# Side-chain edits in a minibinder against a TlpA family reductase

A cysteine followed by two prolines marks the site examined here, on a TlpA family protein disulfide reductase from Acidobacteriota. All structures and binding outcomes described below were predicted by computer, and none was measured.

Target sequence: MPPIPVVPSRGSDTGVPVPQSATTSQVGWTMLDGRRARPADYRGQVLVLDFWATYCPPCREQTPHLIALQRRYGAQGLQVVGINVGGDEDRPKVAGFVEQYGIQYPLGYPDQAMSELYFSDTSAIPQTYIFDRTGRLAKRFVGYDTSTSTELEQVIKDALSAAAPTD

Starting binder: SELERLEEALRIVREIKFLLSDMRVMKVVAEVFGDEAGYNFLRDAMKELNKWDDYLREEIAKARQ

Computed backbone of the complex, before any changes:
Amino acid sequence: MPPIPVVPSRGSDTGVPVPQSATTSQVGWTMLDGRRARPADYRGQVLVLDFWATYCPPCREQTPHLIALQRRYGAQGLQVVGINVGGDEDRPKVAGFVEQYGIQYPLGYPDQAMSELYFSDTSAIPQTYIFDRTGRLAKRFVGYDTSTSTELEQVIKDALSAAAPTD
Amino acid sequence: SELERLEEALRIVREIKFLLSDMRVMKVVAEVFGDEAGYNFLRDAMKELNKWDDYLREEIAKARQ
Repeated sequence: MPPIPVVPSRGSDTGVPVPQSATTSQVGWTMLDGRRARPADYRGQVLVLDFWATYCPPCREQTPHLIALQRRYGAQGLQVVGINVGGDEDRPKVAGFVEQYGIQYPLGYPDQAMSELYFSDTSAIPQTYIFDRTGRLAKRFVGYDTSTSTELEQVIKDALSAAAPTD
Repeated sequence: SELERLEEALRIVREIKFLLSDMRVMKVVAEVFGDEAGYNFLRDAMKELNKWDDYLREEIAKARQ
């Protein structure tokens, strides 16, 4: 039986807030090559965490837009990271998905604590977290529609325009 | 009122969209229907709900004028 996500039910109190800063905890993910990473490792860059699964149609619809954004803004300090939350059954499908879409940004798998924290109020996907250069949450998107891609790019452009932290 | 009914319908459509966006729901649909058919069902259902969302938003805007 797959583990039950730690997400409040609809209609219950959403008392555990999602992260407002990349530095509020030591949660992180394991990259495909086995290296560990955390949101705090990306201070100075604009970090986009994309939580997705191969069976998620709006996740698949969002993926080409994320690829285009990484290509367009990567040299300016944008780093997209895809975090697969599809579980053990989804992991073998990730390599095929990467090849199909031509994904060149890093992918990884969340530790349990990251899943609990970033999905504390809902288990909906995709979820997209954008942290600015200081590690502060600039915007969170839950779900995807055509307006999401426009808003996402505008948030990224605004965050990239801010000065990098001096310390 | 007509506005209240339209707003309730939009709320319901968005609740259904959120339910279908739950990764546990998506996973079960894939398991029940198979990967390809489950994916197509979810994609097509979300597409239809987005059309209802668009329609209801436009009608609410008209009713508020």

The 65-residue binder addressed the site through three helices. Each variant was compared with the parent sequence, the best design up to that point. Edited positions always belong to the binder.

## E15D and L19F

Following E15D and L19F, predicted binding was essentially unaltered. Neither helix 1 position held a steady target contact before or after, although the binder's pose shifted.

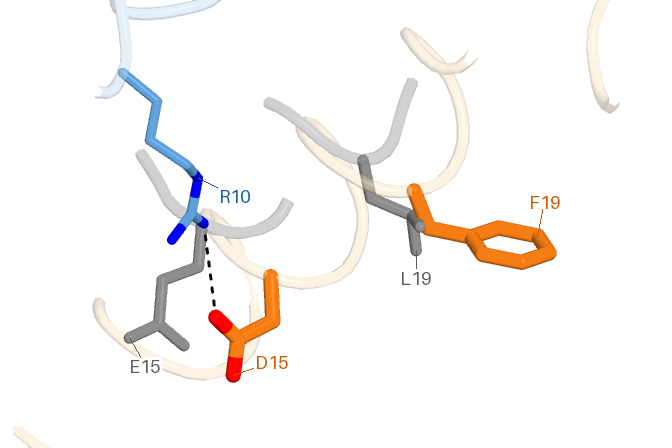
E15D and L19F near target Arg10, with old side chains gray, new ones orange and target residues blue. Here and below, any dashes link polar atoms that lie close in one sampled model; the text counts only contacts that most of the models share.

## M26P and Y39P

Modelled affinity with M26P and Y39P was severely compromised, and the binder could no longer be placed reliably. Met26 in helix 2 had rested against target Tyr55, Cys56, Pro58 and Ile125, and Tyr39 in helix 3 against target Pro57 and Arg60. Proline lacks both their reach and a backbone NH, so it probably cost packing and disturbed the helices.

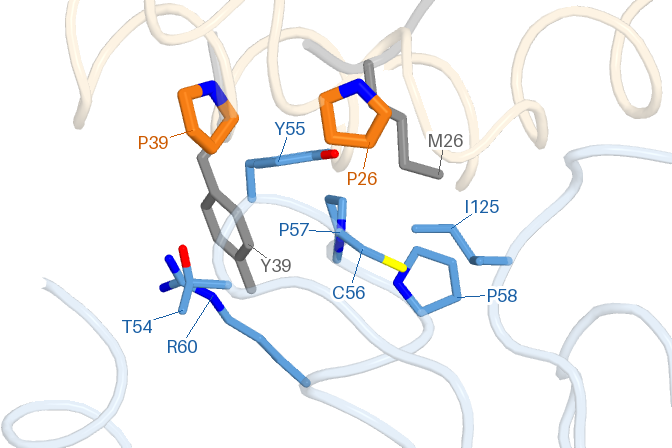
M26P and Y39P laid onto the earlier pose, with target residues including Tyr55, Cys56, Pro57 and Pro58.

## A30L and D35E

When A30L and D35E were made, predicted binding went up. In helix 2, Leu30 reached target Tyr55, which alanine had not steadily touched, while Glu35 in helix 3 preserved the salt bridge to target Lys93. Elsewhere, binder Lys17 paired with target Asp145 and binder Phe18 met target Thr122. Covering the tyrosine ring plausibly helped, but the edits were not separated. Both were carried forward.

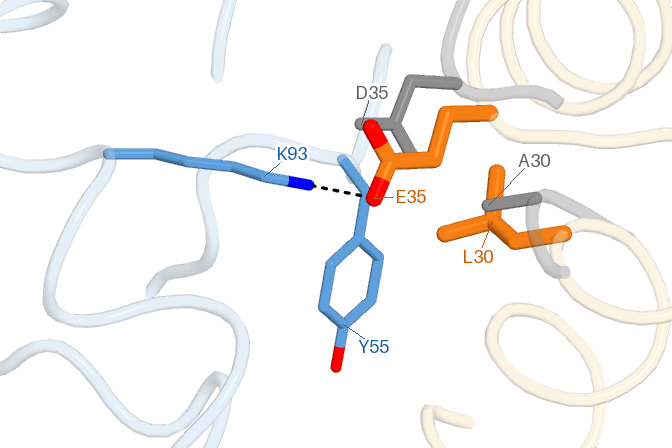
D35E and A30L beside target Tyr55 and Lys93.

## F18L, K27N and L42E

Following F18L, K27N and L42E, computed binding was sharply reduced. Phe18 in helix 1 had packed against target Arg10, Thr122, Ala124 and Val142, whereas leucine only grazed the last two. In helix 2, Asn27 hydrogen-bonded to target Tyr55 but gave up the lysine's salt bridge to target Glu89. Glu42 in helix 3 still met target Pro57, placing a charge against a nonpolar ring. Any of these could have contributed.

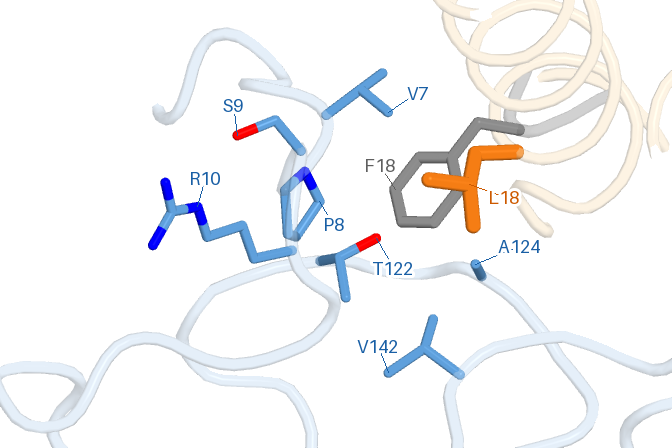
F18L among target residues including Arg10, Thr122, Ala124 and Val142.

## K27W

Predicted affinity for K27W was compromised. Tryptophan lay against target Pro2, Ile4 and Glu89, abandoning the lysine's salt bridge and its packing on target Tyr55, and binder Asp22 lost contact with target Ser123. A flexible, positive side chain apparently suited this spot better than a bulky ring.

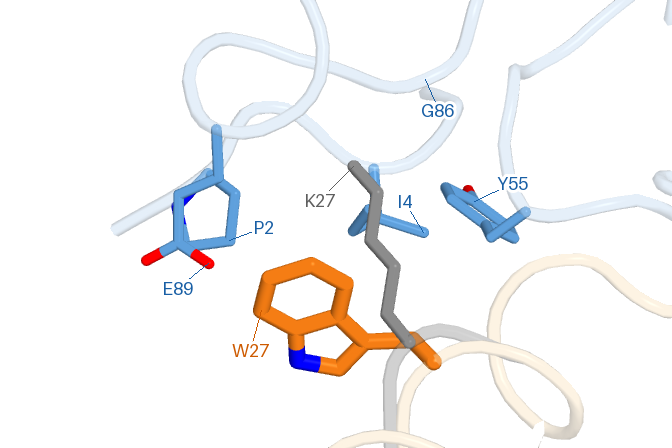
K27W with target Pro2, Ile4, Tyr55, Gly86 and Glu89.

## R14K

With R14K, modelled binding stayed about level. Arg14 in helix 1 had no persistent partner and lysine merely brushed target Asp145, consistent with a conservative exchange at the interface's edge.

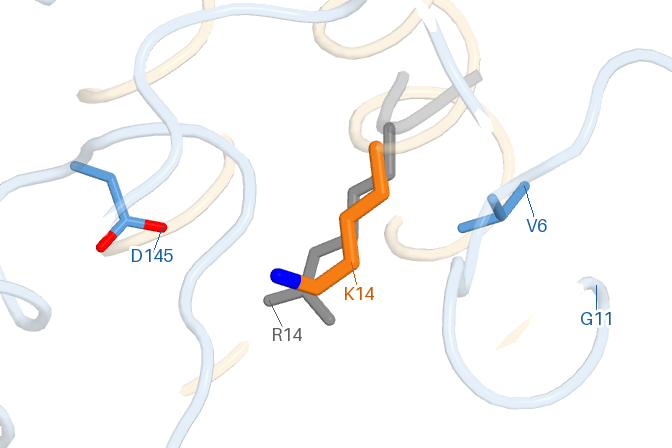
R14K near target Val6, Gly11 and Asp145.

## R24S, L42M and R43M

Following R24S, L42M and R43M, predicted binding was greatly reduced. Position 24 in helix 2 still skimmed target Ser123, both methionines packed on target Pro57 as their predecessors had, and binder Asp22 gained a hydrogen bond to Ser123. These contacts did not explain the loss.

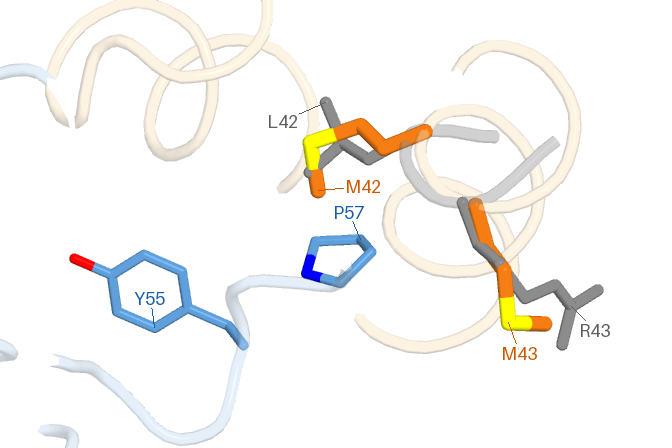
L42M and R43M beside target Tyr55 and Pro57.

## D53M

Computed affinity for D53M was little changed. Asp53 in helix 3 had sat near the like charge of target Asp145, which methionine touched only lightly. Binder Arg57 took over the Asp145 salt bridge from Lys17, while binder Phe18 lost target Thr122 and Ala124. Such losses may have offset any relief from repulsion, and the edit was not retained here.

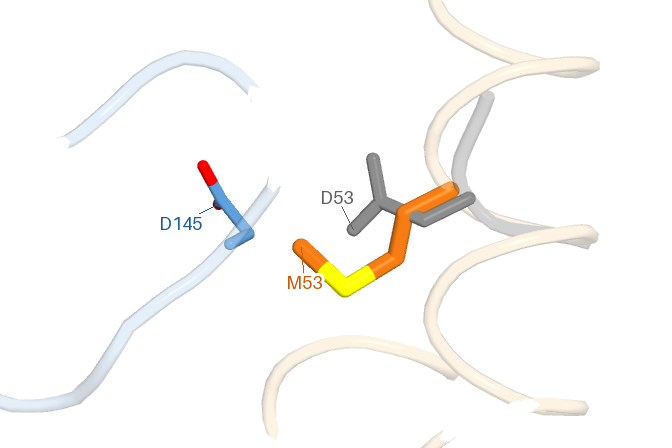
D53M beside target Asp145.

## F18Y, S21T and L30W

When F18Y, S21T and L30W were combined, predicted binding fell steeply. Tyr18 hydrogen-bonded to target Thr122 in place of the phenylalanine's broad packing. Thr21 in helix 1 kept the backbone hydrogen bond to target Ile125. Trp30 extended beyond target Tyr55 to Glu89 and Lys93, and binder Glu31 came close to the similarly charged Glu89. Lost packing and repulsion were both plausible causes.

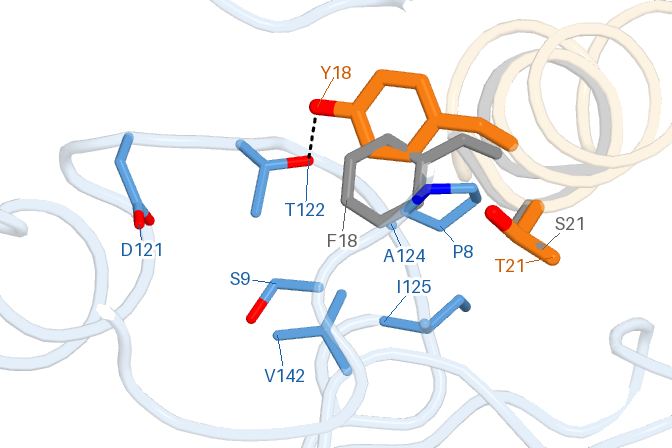
F18Y and S21T with target residues including Thr122, Ala124, Ile125 and Val142.

## S21E and N50M

Following S21E and N50M, modelled binding was much the same. Glu21 retained the backbone bond to target Ile125, adding contact with target Gly143 and a hydrogen bond to the Tyr144 backbone. In helix 3, Met50 lay along target Tyr144, Asp145 and Thr146, where asparagine had only grazed Asp145. However, binder Lys17 lost its salt bridge and binder Asp22 its contact with target Ser123, perhaps cancelling the gains.

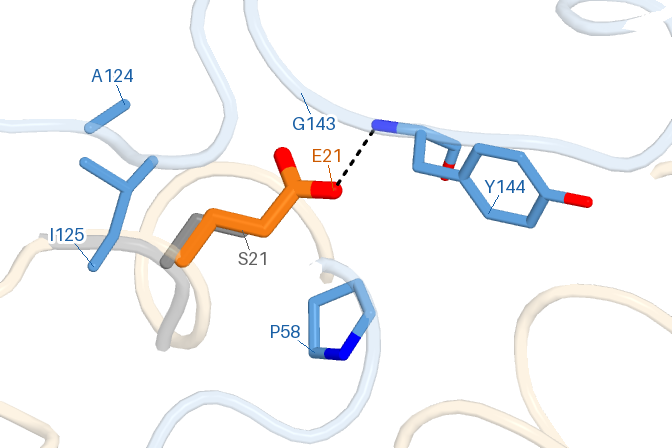
S21E with target Pro58, Ala124, Ile125, Gly143 and Tyr144.

## M46F

Predicted affinity for M46F was improved. Met46 in helix 3 had made no lasting contact, whereas phenylalanine packed against target Pro57 and Pro58. Aromatic faces pair well with proline rings, which probably explained the gain. Binder Arg57 also acquired a hydrogen bond to target Thr146, while binder Met26 left target Ile125. The edit joined the parent sequence.

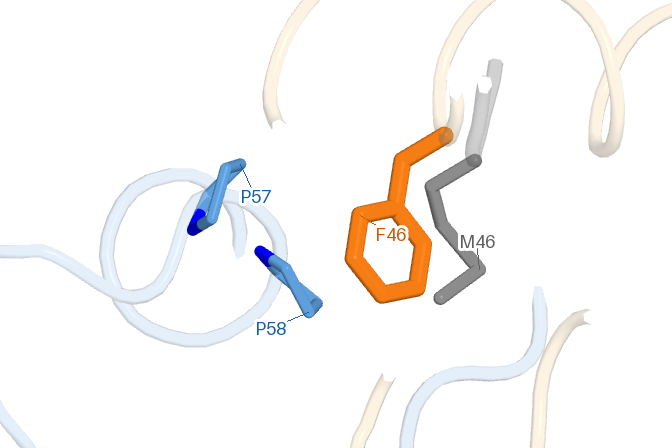
M46F beside target Pro57 and Pro58.

## R43K

With R43K in helix 3, computed binding held steady. Lysine packed on target Pro57 as arginine had, suggesting that either long, basic side chain served.

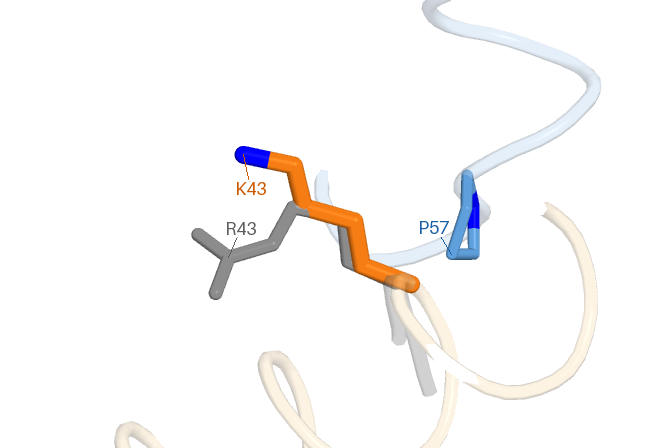
R43K beside target Pro57.

## L42Y and F46I

Following L42Y and F46I, predicted binding was drastically reduced, and no dependable pose emerged. Leu42 had covered target Pro57, and Phe46 both Pro57 and Pro58. Tyrosine may have crowded this surface, or the shorter, branched isoleucine may have failed to span it.

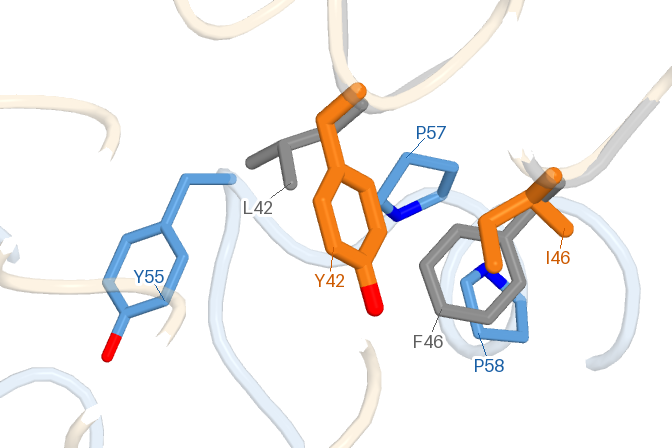
L42Y and F46I laid onto the earlier pose, with target Tyr55, Pro57 and Pro58.

## D22I and L42F

Modelled affinity with D22I and L42F was heavily compromised. Asp22, in the loop between helices 1 and 2, had packed on target Ser123, whereas isoleucine made only glancing contact with Ser123 and Ala124. Phe42 remained on target Pro57. Aspartate often stabilizes turns, so an altered loop was one possible cause, and extra bulk at position 42 another.

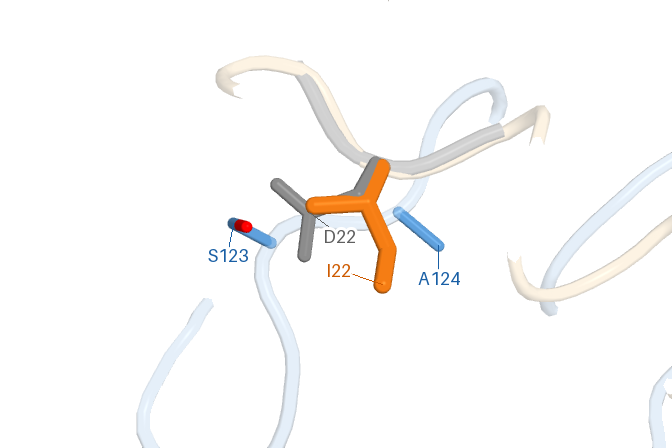
D22I beside target Ser123 and Ala124.

## R14K, K17M and D53M

When R14K, K17M and D53M were made together, predicted binding rose. Lys14 had no steady contact, and Met17 in helix 1 brushed target Tyr144 and Asp145, where lysine had grazed only Tyr144. Met53 packed on Asp145, whereas aspartate had lacked a stable partner in this parent sequence. Binder Asn50 and Asp54 settled against target Thr146, Asn50 hydrogen-bonding to its backbone, while binder Arg57 lost its bond there.

Helix 3 thus seemed better seated on this loop. R14K and D53M had each made little difference alone, but before Phe46 was present, so K17M could not be given sole credit. All three were carried forward.

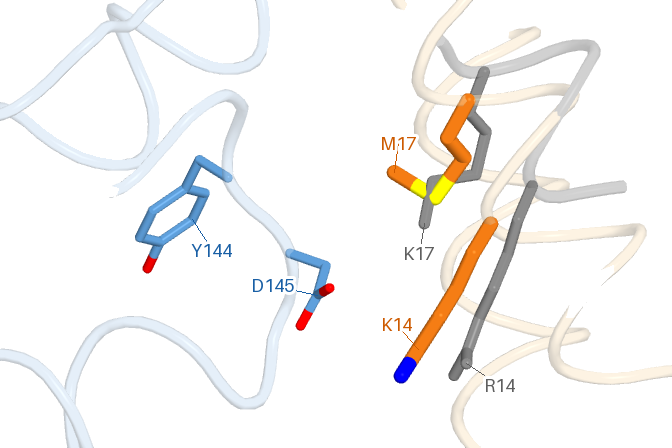
K17M and R14K near target Tyr144 and Asp145.

## M23W

Following M23W, computed binding was reduced. Met23 in helix 2 had nestled among target Val85, Phe119, Ser123 and Ile125. Tryptophan kept the backbone hydrogen bond to Ser123 and still touched Ile125, but lost Val85 and Phe119. The rigid ring was presumably unable to follow methionine into this hydrophobic recess.

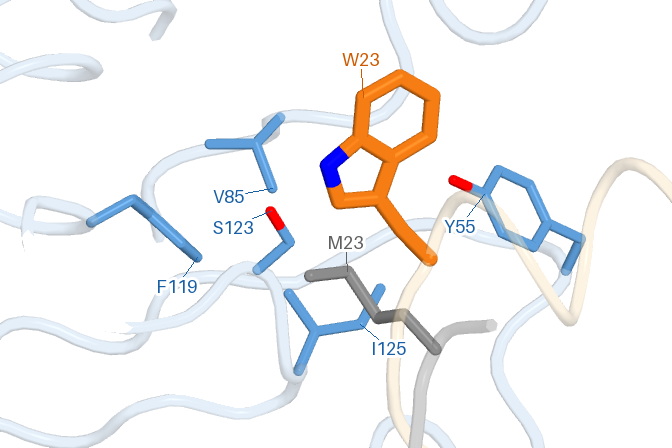
M23W with target Tyr55, Val85, Phe119, Ser123 and Ile125.

## The resulting design and the preferences of the site

The best design carried R14K, K17M, A30L, D35E, M46F and D53M. It was predicted to bind far better than the starting sequence, with a confidently modelled interface.

Final binder: SELERLEEALRIVKEIMFLLSDMRVMKVVLEVFGEEAGYNFLRDAFKELNKWMDYLREEIAKARQ

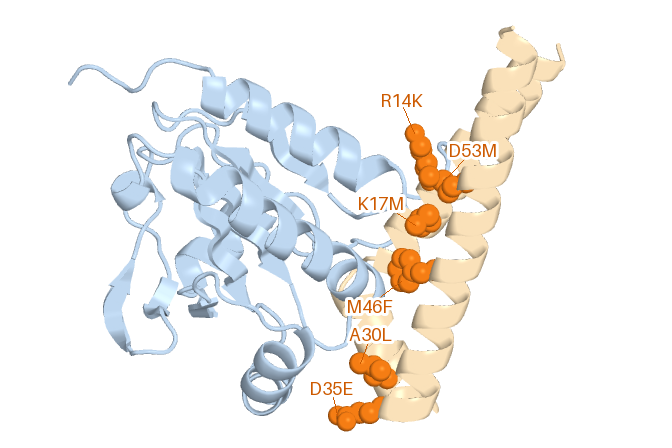
The final complex, with the target pale blue, the binder pale orange and side chains differing from the start as orange spheres.

The predictions favored nonpolar cover around the target's Tyr55 to Pro58 segment, supplied by binder Met26, Leu30, Tyr39, Leu42 and Phe46, with arginine or lysine at position 43. The clearest single-edit evidence supported an aromatic ring at position 46, slender methionine at 23 and lysine over tryptophan at 27, although binder Lys27 ended up packing on target Tyr55 without its salt bridge.

Along the target's Thr122 to Ile125 loop, the favored arrangement retained binder Phe18 and Asp22, with backbone hydrogen bonds from positions 21 and 23. At the margins, an acid at binder position 35 faced target Lys93, while binder Asn50, Met53, Asp54 and Arg57 engaged target Asp145 to Ser147.

The predictions argued against tryptophan at binder positions 23 and 27, and against proline in the contacting helices. Replacing Phe18 or Leu42 also appeared risky: every such variant fared far worse, although each carried other edits that may have shared the responsibility.